Biochemist: The target is a TlpA family protein disulfide reductase from a Gemmatimonadota bacterium: MNSLGQLQGKVVLLDFWATWCNPCVAKMPYVAEMYERYRDQGFIVIGLHAAYMADNLDDFVSQHDYAFPIALDTGETYRRYGLDSGGPIPHYILIDRDNRIALVNDLPTEDQIKALLQAGN

The starting binder is a nanobody: QVQLQESGGGLVQAGGSLRLSCAASGSSLSNYGTGWYRQAPGKQRELLASIYNDGNINYADSVKDRFTISRDNAKNTVYLQINSLKPEDTAVYYCNSYGSPDGEPAYMYWGQGTQVTVSS

In silico complex, binder last:
Amino acid sequence: MNSLGQLQGKVVLLDFWATWCNPCVAKMPYVAEMYERYRDQGFIVIGLHAAYMADNLDDFVSQHDYAFPIALDTGETYRRYGLDSGGPIPHYILIDRDNRIALVNDLPTEDQIKALLQAGN
Amino acid sequence: QVQLQESGGGLVQAGGSLRLSCAASGSSLSNYGTGWYRQAPGKQRELLASIYNDGNINYADSVKDRFTISRDNAKNTVYLQINSLKPEDTAVYYCNSYGSPDGEPAYMYWGQGTQVTVSS
Repeated sequence: MNSLGQLQGKVVLLDFWATWCNPCVAKMPYVAEMYERYRDQGFIVIGLHAAYMADNLDDFVSQHDYAFPIALDTGETYRRYGLDSGGPIPHYILIDRDNRIALVNDLPTEDQIKALLQAGN
Repeated sequence: QVQLQESGGGLVQAGGSLRLSCAASGSSLSNYGTGWYRQAPGKQRELLASIYNDGNINYADSVKDRFTISRDNAKNTVYLQINSLKPEDTAVYYCNSYGSPDGEPAYMYWGQGTQVTVSS
């Protein structure tokens, strides 16, 4: 269940990926570990699968037991952040507690995540 | 840098067949999924067939008995065999894939399309 109030004041990682993207999949265990480690401190992860070629998504996710939410991106999330539809994958957007973009493109390091979580609002 | 080039279209009589090719340069198709689409005038582009990086294949219901997608990794090429063609199959046929000249990140690329025209 998704609520705007539940995301206010959180550090959010948008993870743009696909099941058919080997480099994306290789990074998912790290993302899942960061989510598990920091979820109680206000760290949210949203996995945004590319809209096409998603037929096996439910099966893939069930076999990997990722704890964070996964959704299809119709391209609207990319456009909201000023990117073209079908933009790069793997791609990451890290958003601070004030809803400001802190990091684009690169997989955030653990220290980068911790720094945003320690920055009060 | 990364290019996708479709070929194999043309004029064909109803009931005929064509083999369309999507050749890639600058990146390997085996690392990403590849889809074949078509677009008729005034219509939206529709997905016909896809081949995943692991070799799994999916077809749209409208074409699954007549079209076959395959991949030749040595030639870095994905094919679409289109059989039992009907006038309503007339369209520009496109392929897409993600590609990465430097390994990461990958971006979506489209070919320029190849025209298929089916006459009665």

Where do they meet?

Structural biologist: Around target W20 to P23, Y52 to N56 and the loop containing P88 and I89. Numbering is sequential along each chain, with no antibody scheme. All structures and binding effects here are computed, not measured. Each variant is compared with the template, the best design so far.

Biochemist: Could Y to I at position 98 with S to E at 100 cost the binder some grip?

Structural biologist: Yes, the predicted grip loosens. In the template's CDR3, Y98 rests against target W20, Y52 and I89, while S100 has no stable partner. The variant cannot be placed reliably, so its contacts offer no explanation.

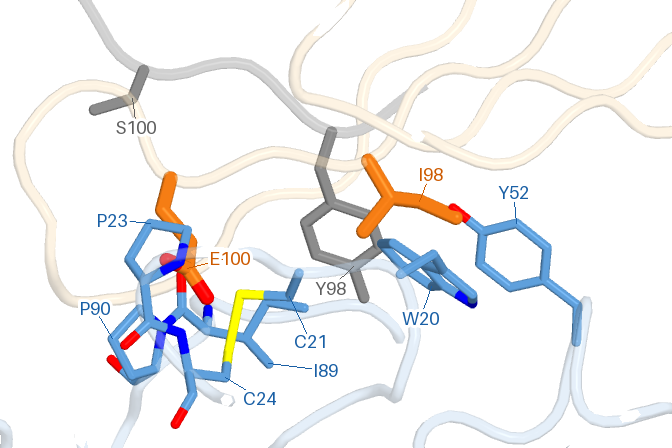
Y to I at 98 and S to E at 100, overlaid on the template pose near target W20, P23 and I89, with old side chains gray, new ones orange and target residues blue. Here and below, any dashes link polar atoms that lie close in one sampled model; the description keeps to bonds found in a majority of the models.

Biochemist: Summarise the consequence of N to L at position 31, G to N at 33, N to S at 53 and Y to I at 98.

Structural biologist: Reduced predicted binding, with no dependable pose. In the template, N31 and G33 graze the target, N53 hydrogen-bonds to target N22, and both N53 and Y98 lean on target W20. No single substitution can be blamed.

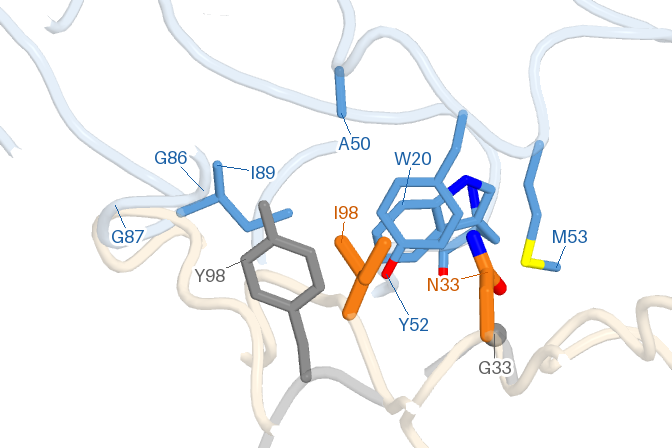
Y to I at 98 and G to N at 33, overlaid on the template pose near target W20, Y52 and M53.

Biochemist: Is binding lower or higher after T to F at position 34 and P to Y at 105?

Structural biologist: Much higher in the prediction, and this becomes the template. Binder residue 34 only brushes target M53 either way. Binder P105 lay against target P88; tyrosine also reaches target I89 and hydrogen-bonds to target N105. Its ring and hydroxyl plausibly suit this nonpolar patch with a polar edge, though neither substitution is tested alone. Elsewhere, binder Y37, L47 and S50 gain contacts around target M53 and D55, while binder N53 releases target W20 and N22.

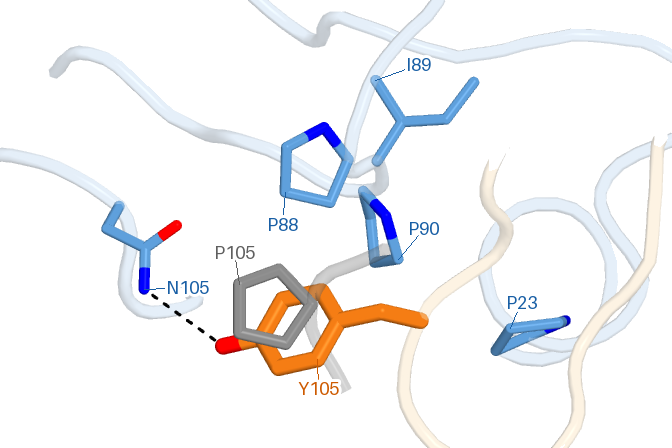
P to Y at 105, beside target P88, I89 and N105.

Biochemist: I'm worried A to S at position 106 might wreck binding. Should I be?

Structural biologist: No, it is predicted to enhance it, and serine is carried forward. Both residues nestle against target W20 and C21 and share a backbone hydrogen bond with target I89. The benefit may be indirect, since binder N58 gains hydrogen bonds to target D55 and N56.

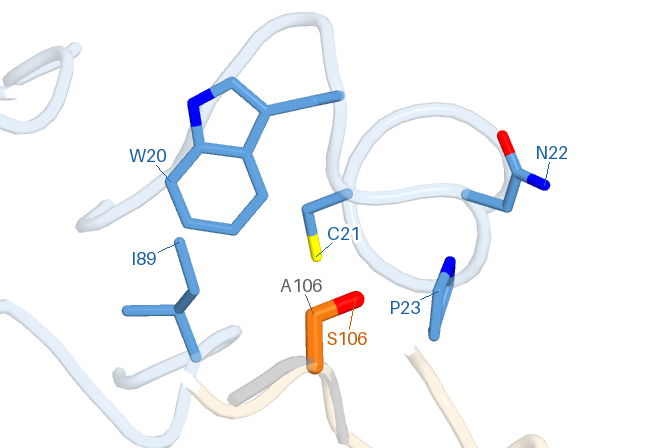
A to S at 106, beside target W20, C21 and I89.

Biochemist: How would you classify binding after G to N at position 103?

Structural biologist: Decreased, as modelled. Either residue merely skims target P23. Binder N58 loses its hydrogen bond to target N56, but nothing local explains why.

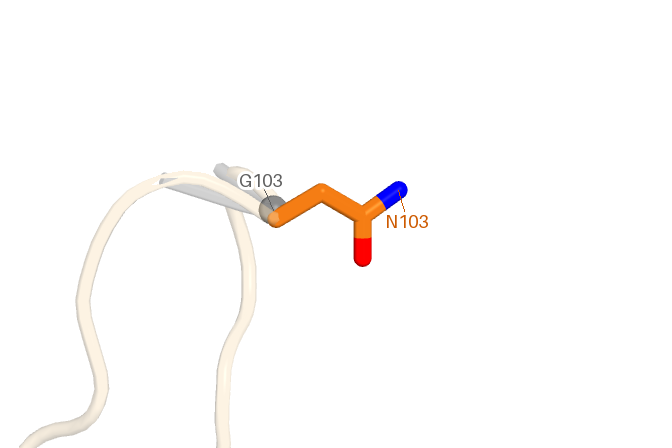
G to N at 103, with no target residue close enough to draw.

Biochemist: Could G to N at position 33, alone, loosen the grip?

Structural biologist: Yes, the computed grip loosens greatly. Neither residue holds a target contact, but binder S50 loses its hydrogen bond to target D55, and binder Y52 releases target W20 and the M53 backbone. That suggests an indirect disturbance of CDR2 in this template.

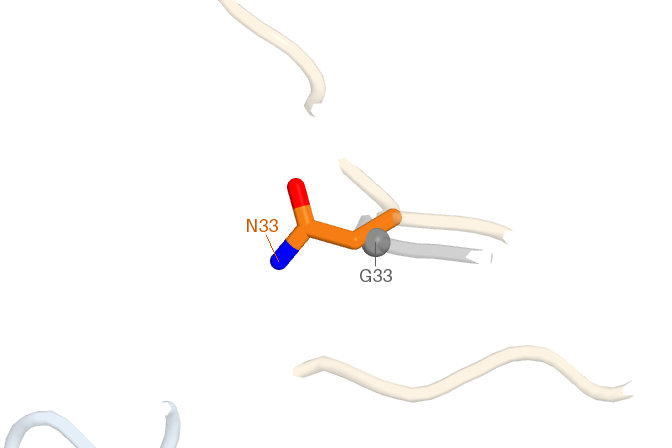
G to N at 33, with no target residue within drawing range.

Biochemist: Sum up S to L at position 50 with E to W at 104.

Structural biologist: Greatly reduced predicted binding, with no reliable placement. Binder E104 only skirted target P23, K27 and P90, but S50 hydrogen-bonded to target D55. Leucine cannot make that bond, which may contribute.

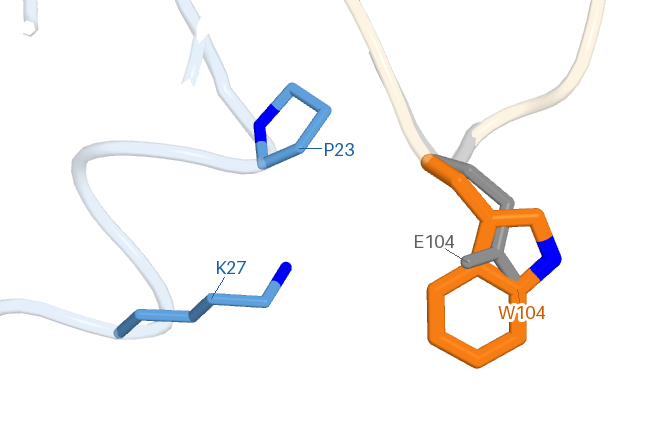
E to W at 104, near target P23 and K27.

Biochemist: Is binding lower or higher after N to H at position 58?

Structural biologist: Lower, by prediction. Histidine still lies against target D55 but lacks asparagine's hydrogen bonds to target D55 and N56. The ring probably cannot match the amide's geometry.

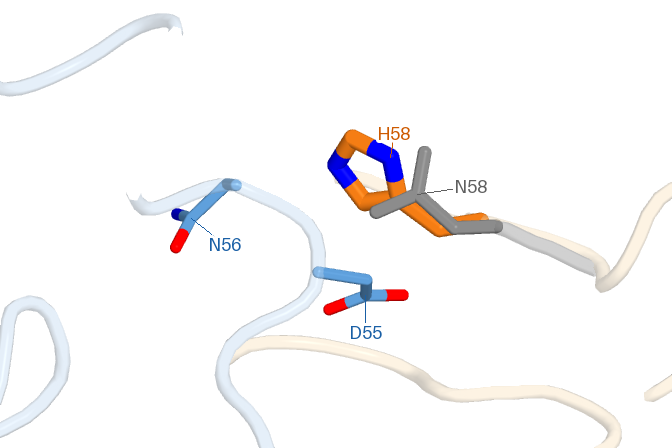
N to H at 58, beside target D55 and N56.

Biochemist: Should I worry about Y to T at position 52?

Structural biologist: Yes, binding is predicted to worsen. The binder's tyrosine spans target W20, M53, D55 and N56, hydrogen-bonding to D55 and the M53 backbone. Threonine keeps none of this, presumably being too short, and binder S50 and N58 also lose contacts.

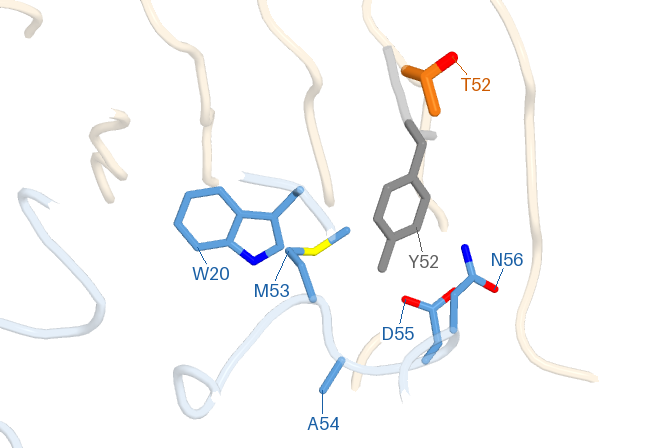
Y to T at 52, near target W20, M53, D55 and N56.

Biochemist: Classify binding after N to K at position 58, Y to L at 98, E to L at 104 and Y to F at 105.

Structural biologist: Sharply decreased in the model, with no trustworthy pose. The variant removes the amide that bonded to target D55 and N56 and the hydroxyl that bonded to target N105. Either might matter, as might altered packing against target W20 and M53.

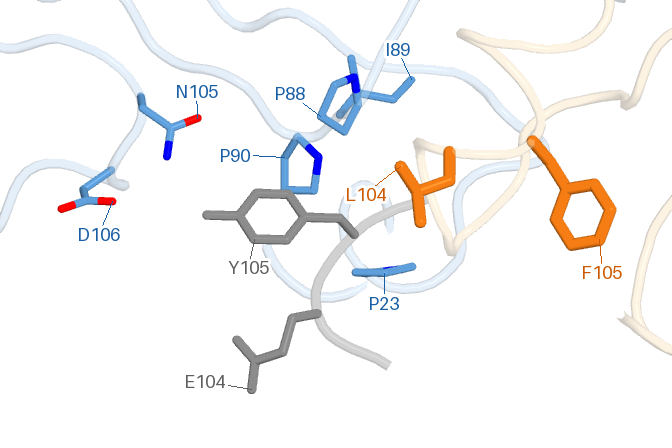
Y to F at 105 and E to L at 104, overlaid on the template pose near target P23, P88 and N105.

Biochemist: Could G to L at position 35 with S to L at 106 cost some grip?

Structural biologist: Yes, a great deal of predicted grip. Binder G35 sits just beside target M53, and S106 tucks against target W20 and C21. Leucine may crowd either spot, though there is no credible pose to confirm it.

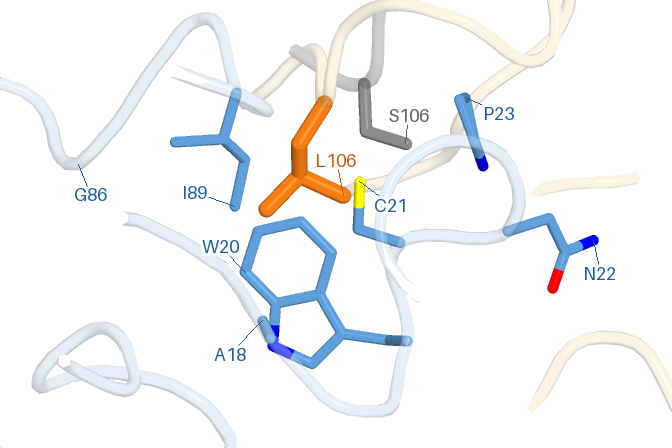
S to L at 106, overlaid on the template pose near target W20, C21 and I89.

Biochemist: Summarise S to L at position 100, Y to I at 105, S to I at 106 and M to V at 108.

Structural biologist: Much weaker modelled binding, and an unresolved pose. Binder Y105 covered target P88 to P90, and M108 reached target W20, Y52 and M53. Shorter replacements may lose that reach, while isoleucine may be too bulky at 106.

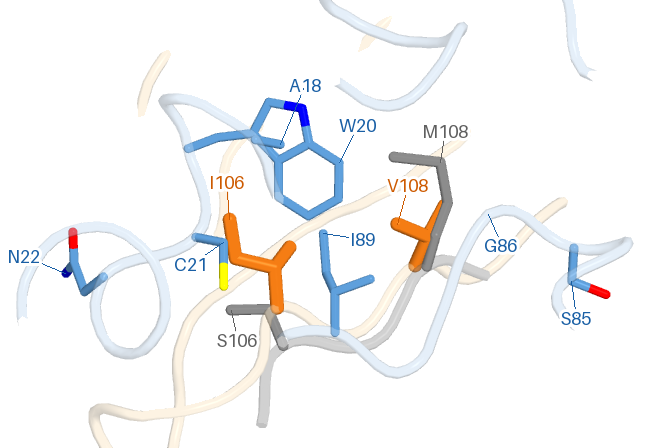
S to I at 106 and M to V at 108, overlaid on the template pose near target W20, C21 and I89.

Biochemist: Is binding lower or higher after G to N at position 33, Y to I at 98, S to E at 100 and S to A at 106?

Structural biologist: Higher, as predicted, and all four enter the template. Where binder S100 grazed target P23, glutamate lies along target N22 and P23, hydrogen-bonding to N22's side chain and backbone. Binder I98 and A106 keep their predecessors' contacts, and N33 brushes target W20. Binder N96 gains target M53, while binder Y52 releases target W20 and the M53 backbone.

Glutamate's reach is a plausible reason, but it is not isolated. The first three substitutions all appeared in losing variants and the fourth reverses a gain, so context seems to matter.

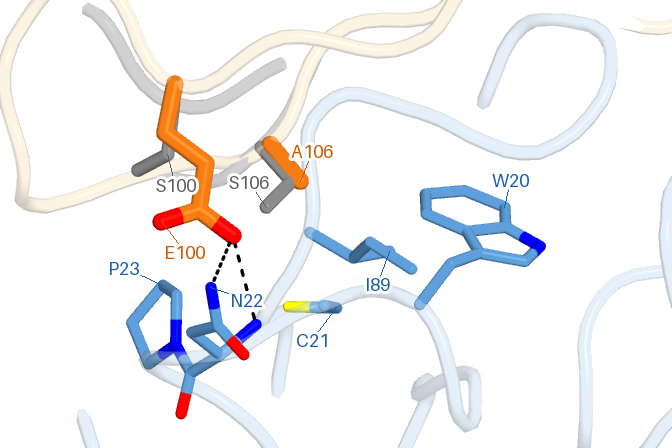
S to A at 106 and S to E at 100, beside target W20, N22, P23 and I89.

Biochemist: Should I be worried about N to K at position 58, G to Y at 99, Y to F at 105 and M to S at 108?

Structural biologist: Yes, binding is expected to worsen greatly. Binder K58 bonds to target N56 but loses D55, and F105 retains only target P88. Binder S108 hydrogen-bonds to target Y52 but gives up target W20 and M53. Position 99 stays out of contact. The losses probably add up.

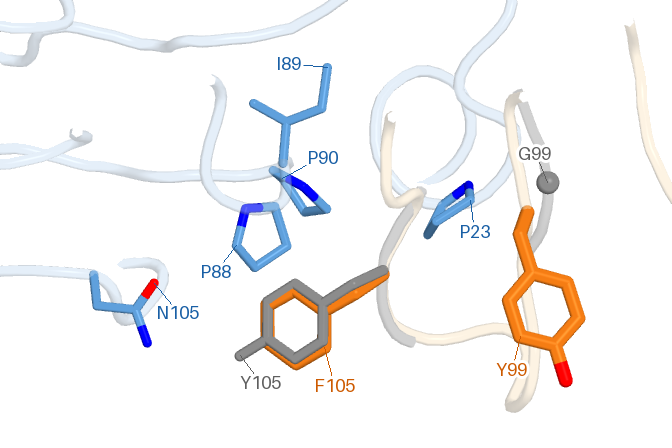
Y to F at 105 and G to Y at 99, with target P88, I89, P90 and N105.

Biochemist: Classify binding after G to R at position 35.

Structural biologist: Strongly decreased in the prediction. Arginine presses on target M53, which glycine hardly reached, but binder Y37 loses target Y52 and M53, and binder L47 loses target D55. The added bulk seems to push the framework away.

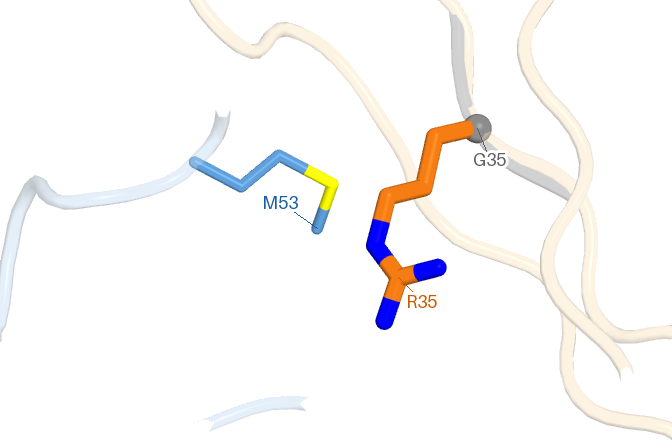
G to R at 35 beside target M53, with the old binder overlaid on the new pose.

Biochemist: Could N to A at position 58 with I to D at 98 weaken the grip?

Structural biologist: Yes, the modelled grip loosens severely. Alanine touches target D55 but forfeits the amide's hydrogen bonds. Aspartate keeps target W20 and loses M53, and its charge is probably unwelcome on that hydrophobic patch.

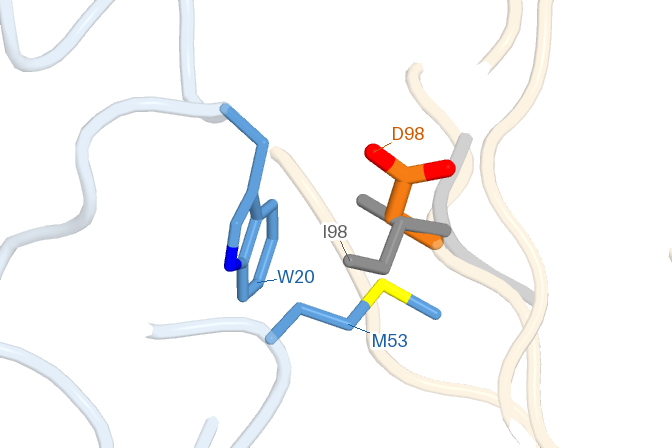
I to D at 98, near target W20 and M53.

Biochemist: What is the consequence of Y to W at position 52 with E to L at 100?

Structural biologist: Greatly reduced computed binding. Tryptophan meets target W20 and M53 but drops tyrosine's bond to target D55. Leucine keeps target P23 but loses N22. Nonpolar contact apparently cannot replace these hydrogen bonds.

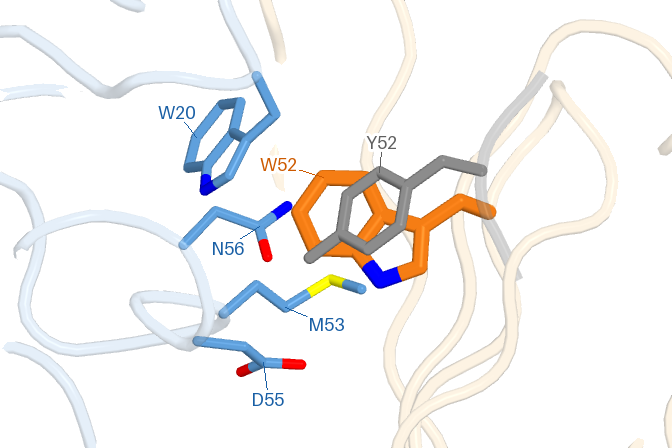
Y to W at 52, near target W20, M53 and D55.

Biochemist: Is binding lower or higher after N to S at positions 53 and 56, N to K at 58 and M to S at 108?

Structural biologist: Far lower, by prediction. Binder residue 53 has no lasting contact either way. Binder S56 loses the hydrogen bond to target N56, and S108 trades target W20, Y52 and M53 for G86. Binder K58 gains a salt bridge to target D59, apparently too little to compensate.

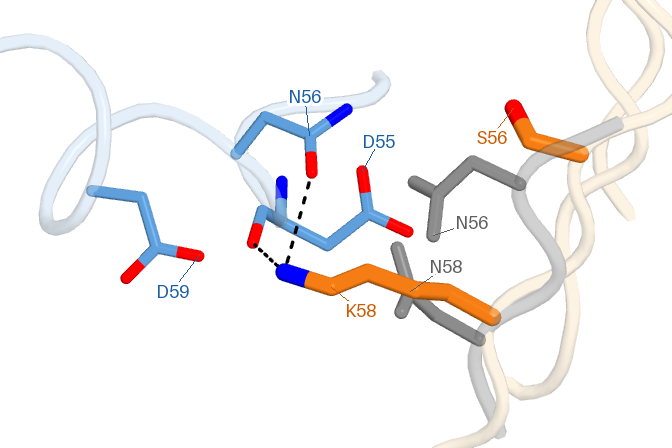
N to K at 58 and N to S at 56, near target D55, N56 and D59.

Biochemist: Which design comes out best?

Structural biologist: The template carrying N33, F34, I98, E100 and Y105, with alanine restored at 106, is predicted to bind far better than the start: QVQLQESGGGLVQAGGSLRLSCAASGSSLSNYNFGWYRQAPGKQRELLASIYNDGNINYADSVKDRFTISRDNAKNTVYLQINSLKPEDTAVYYCNSIGEPDGEYAYMYWGQGTQVTVSS

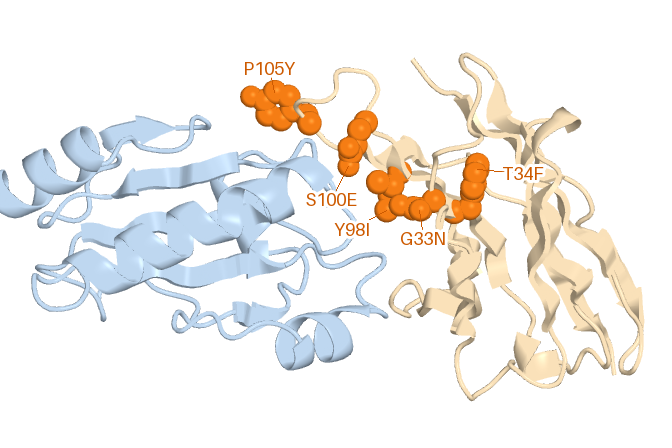
The final complex, with the target pale blue, the binder pale orange and side chains that differ from the start as orange spheres.

Biochemist: So what does this target want from a binder?

Structural biologist: The predictions favor a hydrophobic centre, with binder I98 and M108 on target W20 and M53, flanked by framework Y37 and W110 on target Y52. Around it they favor hydrogen bonds: hydroxyls at binder 50 and 52 and an amide at 58 for target D55, glutamate at 100 for target N22, and tyrosine at 105, which covers target P88 to P90 and reaches target N105. They favor small residues at binder 35 and 106, and weigh against charge at 98, shortening M108 or stripping those polar groups, though much of that evidence comes from combined substitutions.